# Reading a binder against a RelE/ParE family toxin, one edit at a time

The target is a RelE/ParE family toxin from Bilophila, part of a type II toxin-antitoxin system; its sequence is MSADQYYKVNWLRLALRDMREIATYIAQDSPKAGKAVVERIWQEGQRLCSLADRGRPGRVPGTRELVLDGLPYFLAYRVKGRTVQILRVIHTSRQWPLQ
The binder is an 87-residue minibinder, and the starting design reads KKKLRELFDFYEDKFEDLLDDFEDVDDDDDVDDFASKASELAFEFFVAFLDYFDDDDDDDDDDDDDFKAFAKIWDRLSDRLEEALRR

Predicted complex (target, then binder):
């Protein structure tokens, strides 16, 4: 992995909504904890700018999945050109793909 | 920071500036830059909102109303950004 392979990170609308729902749920008990969790998710997703191949091949063809250490979430994302598109933030106990 | 109205006004102004900048965008790479910047701004707004709730001894009886107000603004701005990206 080299500094020349930097990707833009684009959080798609559903991924941003997933983060809002996660943080809102946690913030009902602890606003500080809700903030900490969503900041951690954001930081891990942003690191895909230089670590785009770190996630495992995803359950949905054409996607990858990054399990977030210490959190019960994974990111579903794909690489399109020079952009990492983060599609969803999913609780690891939920059925994926969702339908 | 104590007033939600000032926080909402601040980020709505920032989103309006971003949307104005996008009107000049005509290149696929620049569209991707805009989308990335929009997601960064949305995240900043959300963190600033959660910071508002991170007051010590915060027994606000309006917590549910504040989350509803934020969700309304969030949905409106998200709709505007999505509409802009479709053109």
């Amino acid at each position: 992995m080299s500094a020349d392979q930097y990707y833009k990170v684009n959080w798609l609308r559903l991924a941003l909504r997933d983060m809002r729902e996660i943080a809102t749920y946690i913030a009902q008990d602890s606003p500080k904890a809700g903030k900490a969790v969503v900041e951690r998710i954001w930081q891990e997703g942003q690191r895909l700018c230089s670590l785009a191949d770190r996630g495992r091949p995803g359950r949905v063809p054409g996607t990858r999945e990054l399990v977030l250490d210490g959190l019960p979430y994974f990111l579903a994302y794909r690489v399109k050109g020079r952009t990492v598109q983060i599609l969803r933030v999913i609780h690891t106990s939920r059925q994926w793909p969702l339908q | 920071k104590k007033k939600l109205r000032e926080l909402f006004d601040f980020y709505e102004d920032k989103f309006e500036d971003l949307l104005d900048d996008f009107e000049d965008v005509d290149d696929d790479d620049d569209v991707d830059d805009f989308a990335s910047k929009a997601s960064e701004l949305a995240f900043e707004f959300f963190v600033a909102f959660l910071d508002y709730f991170d007051d010590d001894d915060d027994d606000d009886d309006d917590d549910d109303d504040d989350f509803k107000a934020f969700a309304k603004i969030w949905d409106r701005l998200s709709d505007r950004l999505e509409e802009a990206l479709r053109r």

Every structure here is modelled, and every effect on binding is read from a structure prediction model's confidence in the interface, not from an experiment.

The site on the target is formed mostly by helices, with a strand edge beside them. The strand edge supplies K8, V9, N10, W11 and T83. The helices supply a greasy strip that includes L16, M19, A23, A27, P31, V38 and W42, bordered by basic residues: R13, R17, R20, K32 and K35. The binder meets this surface with two helices. Helix 2 runs from the target's K8 across the greasy strip to K35 and P31, while helix 3 lies along R13, R20 and T24. Helix 1 makes no listed contact with the target. Each edit below is made to the working design, meaning the best one so far.

## 1. D13G

What happens when D13, an acidic residue on helix 1, becomes G, which has no side chain?

Result: D13G is predicted to leave binding about the same, and the working design stays as it was. Neither D13 nor G13 has a steady contact with the target. The likely reason is simply that this position lies outside the interface.

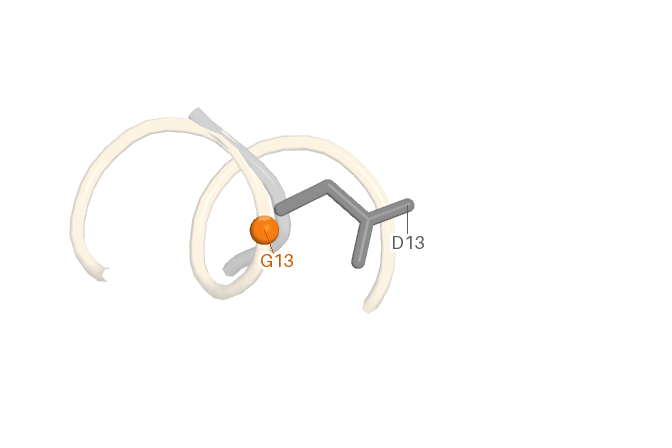
Close-up of D13G, with the old side chain gray, the new one orange and any target residues blue; here no target residue is close enough to be drawn. In every panel, a dashed line is a polar contact in that particular model; only those that persist from model to model count as bonds in the text.

## 2. D75N

D75 sits on helix 3, facing the target's R20. What if it becomes N, similar in size but uncharged?

Result: A large loss follows, as D75N is predicted to diminish binding strongly, and it is not kept. D75 forms a salt bridge with the target's R20, a pairing of opposite charges. N75 cannot carry the negative charge, which probably matters here. The model no longer places the binder with confidence, so the new contacts cannot be read.

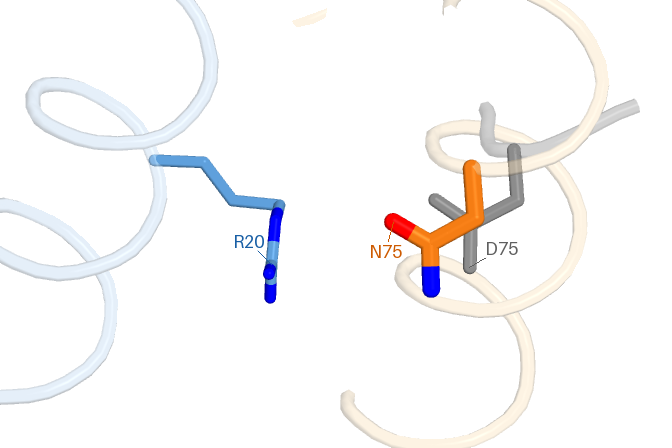
Close-up of D75N, with the target's R20.

## 3. F53I

F53 is on helix 2, next to the target's P31. What does I, which is greasy but smaller and not aromatic, do in its place?

Result: F53I is predicted to boost binding, and it joins the working design. Both side chains pack against the target's P31, and the neighboring D54 now touches P31 too. The smaller side chain may suit this spot better, though the contacts alone do not show why.

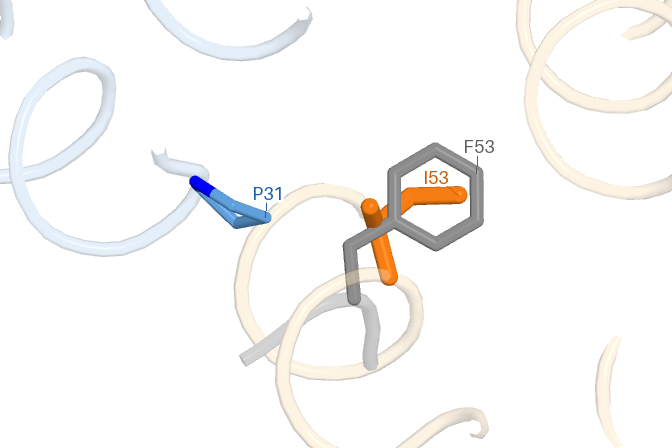
Close-up of F53I, with the target's P31.

## 4. F46R

F46 lies in the middle of helix 2, over the target's greasy strip. Can this position take R, which is long and positively charged?

Result: Binding is predicted to diminish sharply with F46R, so the edit is dropped. F46 packs against the target's R20, A23 and V38. A positive charge placed near R20 and among greasy neighbors is a plausible cause of the loss. The model gives no reliable placement for this design, so what R46 would touch is unknown.

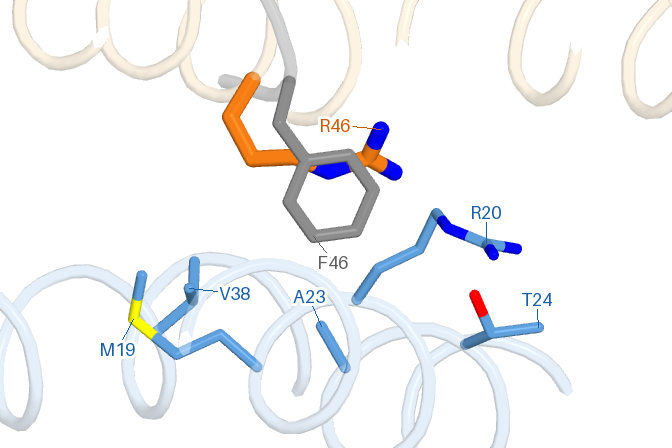
Close-up of F46R, laid onto the earlier design's pose, with the target's M19, R20, A23, T24 and V38.

## 5. I53S

Position 53 on helix 2 now holds I. What if it becomes S, which is small and polar?

Result: I53S is predicted to diminish binding, and I53 stays. The packing of I53 on the target's P31 disappears, and S53 has no steady contact of its own. S is probably too short and too polar to replace that greasy contact. Farther along the helix, several contacts with the target's K8 and N10 are also lost, while F43 gains one with M19.

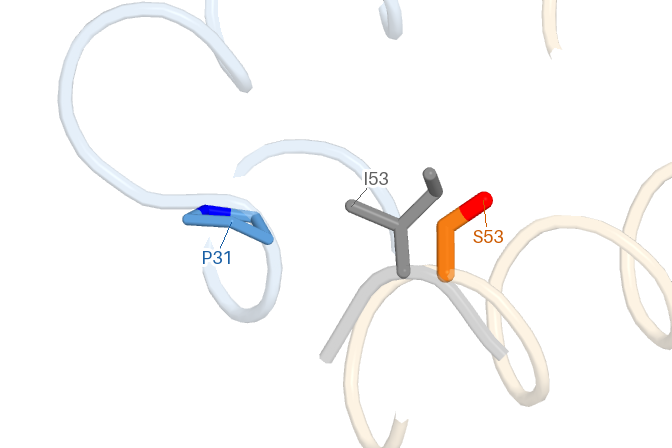
Close-up of I53S, with the target's P31.

## 6. D54E

D54, on helix 2, lies by the target's P31 and K32. Does E, with the same charge on a longer side chain, change anything?

Result: No real change is predicted from D54E, and D54 is retained. D54 packs on both P31 and K32, whereas E54 only grazes them. Elsewhere, F67 picks up a contact with the target's A27. The negative charge is kept, which may be why the swap costs so little.

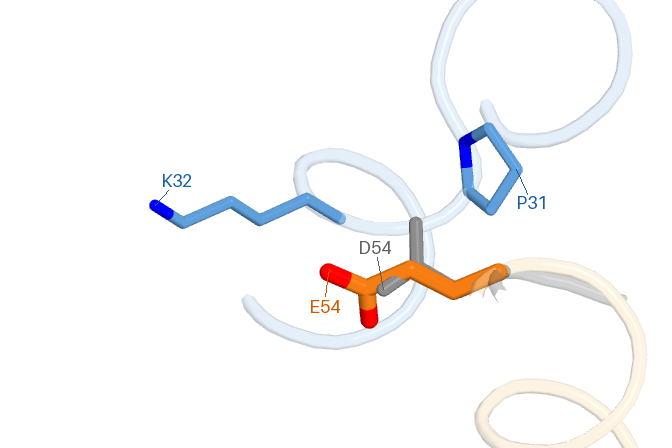
Close-up of D54E, with the target's P31 and K32.

## 7. E40K

E40 is on helix 2, against the target's W42. What if its charge is reversed, from E to K?

Result: E40K is predicted to neither boost nor diminish binding noticeably, and the working design keeps E40. Either side chain packs on the target's W42. Because W42 is uncharged, the sign of the charge facing it probably matters little.

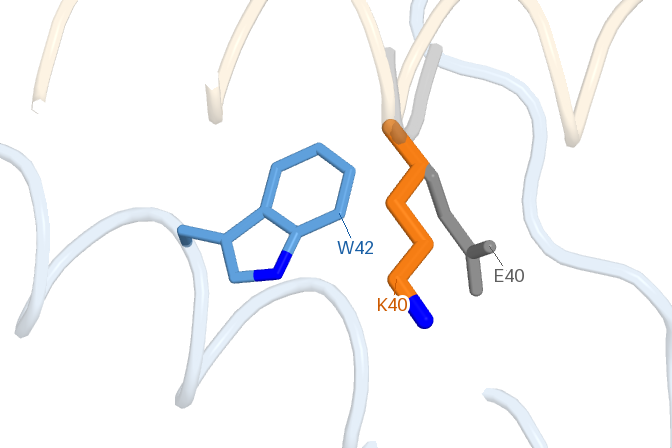
Close-up of E40K, with the target's W42.

## 8. D29N

D29 opens the contact surface of helix 2, close to the target's K8. What if it loses its charge and becomes N?

Result: Predicted binding holds steady with D29N, and the edit is not adopted. The binder's backbone at position 29 hydrogen-bonds to the target's K8 before and after. A backbone bond does not rely on the side chain, which fits the small effect. D32 loses its packing on K8, while F67 gains a contact with the target's A27.

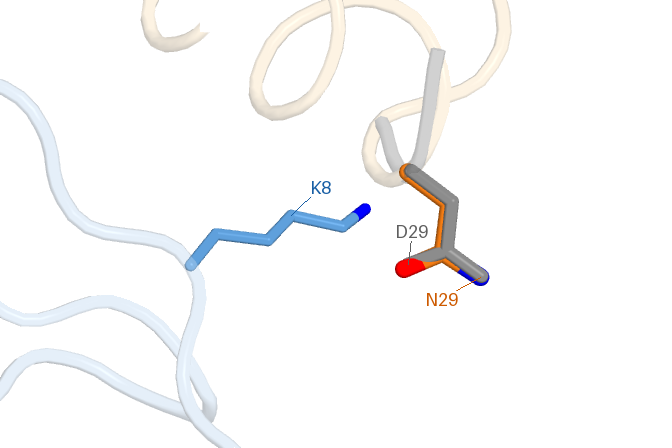
Close-up of D29N, with the target's K8.

## 9. E82W

E82 is near the end of helix 3, at the edge of the target's R13. What does W, large and aromatic, bring there?

Result: E82W is predicted to leave binding roughly where it was, so E82 remains. In the working design E82 hardly reaches the target's R13, while W82 packs on it. In exchange, S78 no longer packs on R13 and D32 no longer packs on K8. One contact seems to be traded for others.

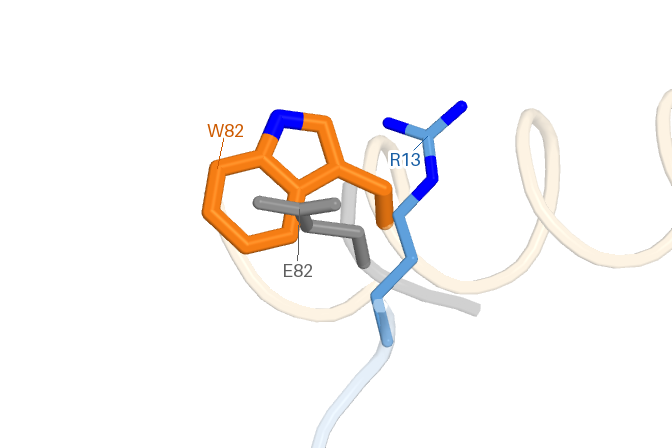
Close-up of E82W, with the target's R13.

## 10. E82Y

At the same helix 3 position, what about Y, aromatic but with a polar hydroxyl?

Result: Again there is little predicted effect on binding, and E82Y is set aside. Y82 packs on the target's L12, R13 and L16, and its side chain hydrogen-bonds to the backbone of W11. D75 also gains a salt bridge with R17, while S78 loses its packing on R13. The contacts do not explain why so many additions bring no predicted benefit.

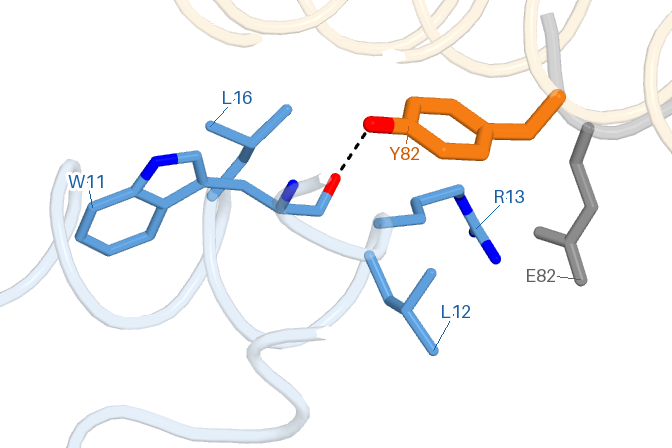
Close-up of E82Y, with the target's W11, L12, R13 and L16.

## 11. L50N

L50 is on helix 2, beside the target's K35. Can the greasy L be replaced by N, similar in size but polar?

Result: L50N is predicted to diminish binding severely, and L50 stays. L50 packs on the target's K35. Since N is close to L in size, the loss of greasy character is the likelier problem. The predicted pose is too uncertain to say what N50 touches.

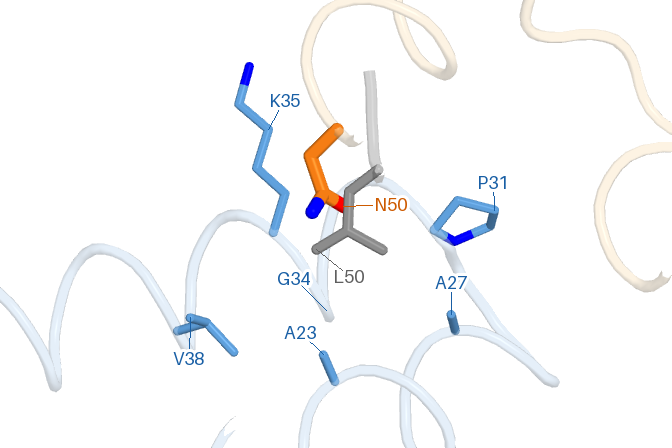
Close-up of L50N, with the target's A23, A27, P31, G34, K35 and V38.

## 12. A42Y

A42, on helix 2, lies near the target's L16. What if this small residue becomes Y, which is much larger?

Result: A42Y is predicted to make next to no difference to binding, and A42 is kept. A42 only brushes the target's L16, whereas Y42 packs on it. The extra contact may be offset by the loss of D32's packing on K8.

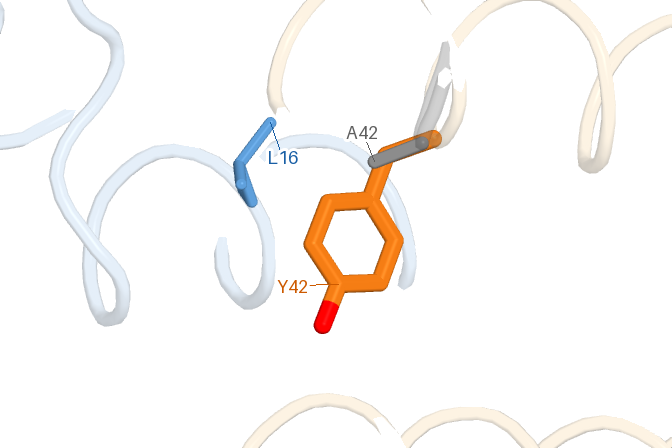
Close-up of A42Y, with the target's L16.

## 13. L50E

Back at position 50 on helix 2, beside the basic K35 of the target, what does the acidic E do?

Result: The prediction is a steep drop in binding for L50E, and L50 remains. L50 packs on the target's K35, and an acid might have been expected to pair with that lysine. Yet E fares badly, as N does, which suggests that this position needs a greasy side chain more than a charge. No trustworthy pose is available for E50.

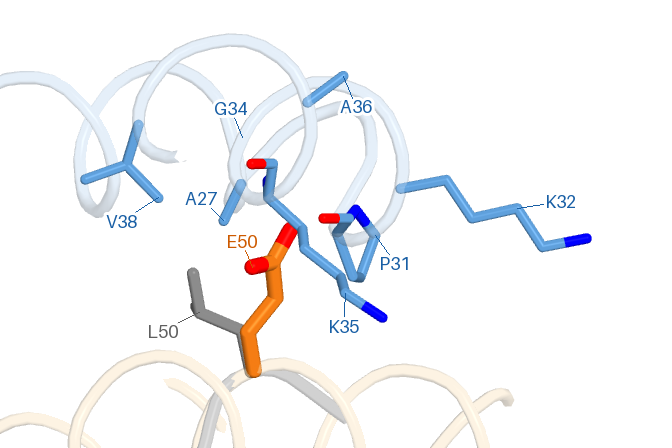
Close-up of L50E, laid onto the earlier design's pose, with the target's A27, P31, K32, G34, K35, A36 and V38.

## 14. F46L

Position 46, in the middle of helix 2, still holds F. What if it becomes L, which is greasy but smaller and not aromatic?

Result: F46L is predicted to boost binding, and it enters the working design. L46 keeps the packing on the target's R20, A23 and V38 and adds M19. Nearby, A42 now packs on L16, F43 on M19, and D54 forms a salt bridge with K32. The smaller greasy side chain may let the helix settle more closely.

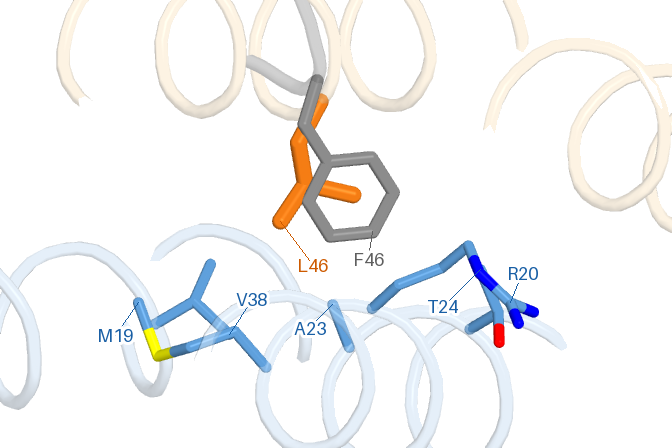
Close-up of F46L, with the target's M19, R20, A23, T24 and V38.

## 15. S78D

S78 is on helix 3, by the target's R13. Does an acidic D do more there?

Result: S78D is predicted to have almost no effect on binding, and S78 stays. The packing on the target's R13 becomes a salt bridge, and S39 gains a contact with L16. Against that, A35 loses N10, and both F43 and L46 lose M19. The new charge pair may be cancelled out by these losses.

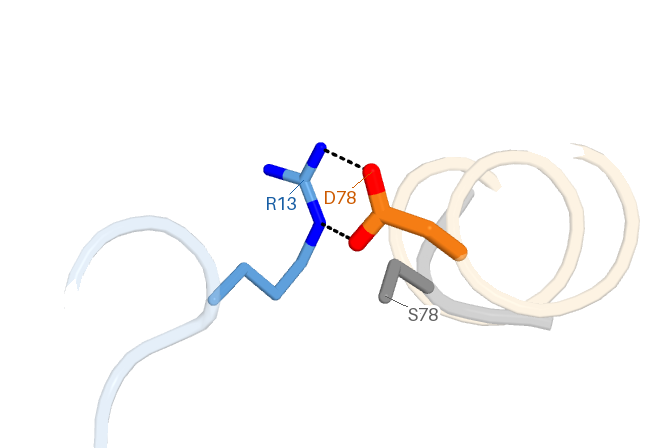
Close-up of S78D, with the target's R13.

## 16. D54E

D54 on helix 2 now has a salt bridge with the target's K32. Does changing it to E matter in this newer working design?

Result: As in the earlier background, D54E is predicted to keep binding about level, and D54 is retained. Both side chains pack on the target's P31 and K32, and both form the salt bridge with K32. They carry the same charge, which probably explains the tie.

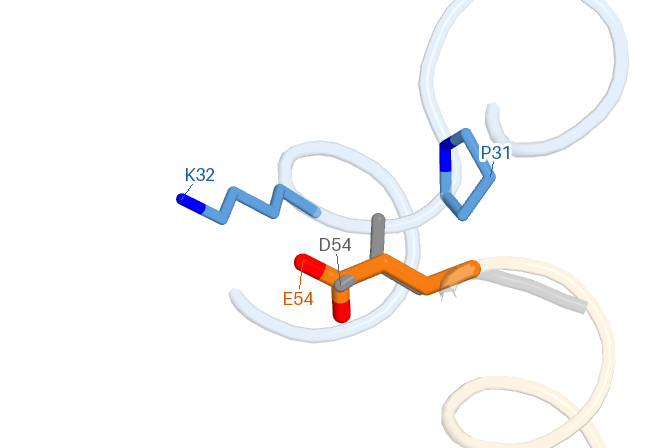
Close-up of D54E in the newer working design, with the target's P31 and K32.

## 17. F70D

F70 sits on helix 3, against the target's R20 and T24. What if this aromatic residue becomes the acidic D?

Result: F70D is predicted to diminish binding greatly, and F70 stays. F70 packs on the target's R20 and T24, while D70 has no steady contact, even with the basic R20 nearby. Losing the large greasy surface is the likely cost. S39 also loses its contacts with W11 and W42, and A35 its contact with N10, although L50 gains one with A23.

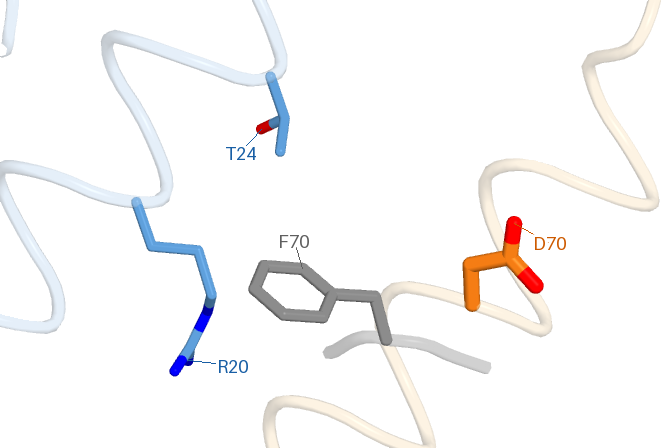
Close-up of F70D, with the target's R20 and T24.

## 18. S36I

S36 is on helix 2, along the target's strand edge. What if this small polar residue becomes I, larger and greasy?

Result: S36I is predicted to boost binding, and it is carried forward. The S36 side chain hydrogen-bonds to the backbone of the target's V9; I36 gives that up and packs on K8, V9 and N10. D29 and D32 lose hydrogen bonds to K8 and T83, and A35 its contact with N10, but S39, L50 and S78 gain contacts with L16, A23 and R13. The broader greasy contact probably outweighs the lost hydrogen bonds.

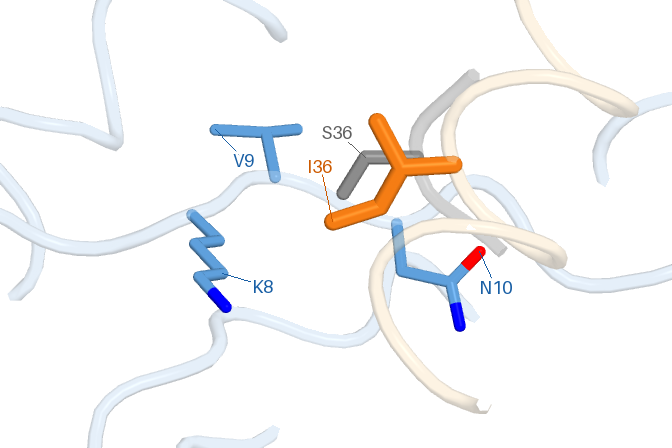
Close-up of S36I, with the target's K8, V9 and N10.

## The design that comes out ahead

The best design carries F53I, F46L and S36I together, and its predicted binding is far better than that of the starting design. Its sequence is KKKLRELFDFYEDKFEDLLDDFEDVDDDDDVDDFAIKASELAFEFLVAFLDYIDDDDDDDDDDDDDFKAFAKIWDRLSDRLEEALRR

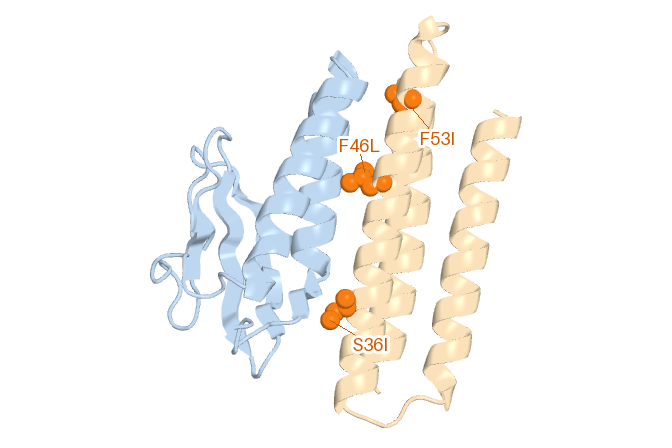
The whole final complex, with the target pale blue, the binder pale orange, and the side chains that differ from the start shown as orange spheres.

## What this target wants from a binder

The predictions favor a greasy ridge along helix 2. At position 46, L does better than F, and R is strongly disfavored. At position 53, I does better than either F or S. Position 50 should stay L, since both N and E are predicted to be very costly. At position 36, I beats S, so greasy contact with the target's strand edge looks worth more than the hydrogen bond it replaces.

On helix 3, F70 appears to be needed for its greasy bulk against R20 and T24, at least when compared with D. D75 should keep its negative charge opposite R20, because even the closely matched N is predicted to fail badly.

Other positions are more forgiving. D or E serves equally well at 54, near K32. Position 40 accepts either charge against W42, and positions 29, 42, 78 and 82 tolerate the edits tried without a clear gain. New contacts at these places, even a salt bridge to R13, do not by themselves predict stronger binding.

What to avoid, then, is a polar or charged side chain in the greasy core of the interface, and the loss of the acid that faces R20. These remain predictions, and only an experiment could show whether any of these designs binds.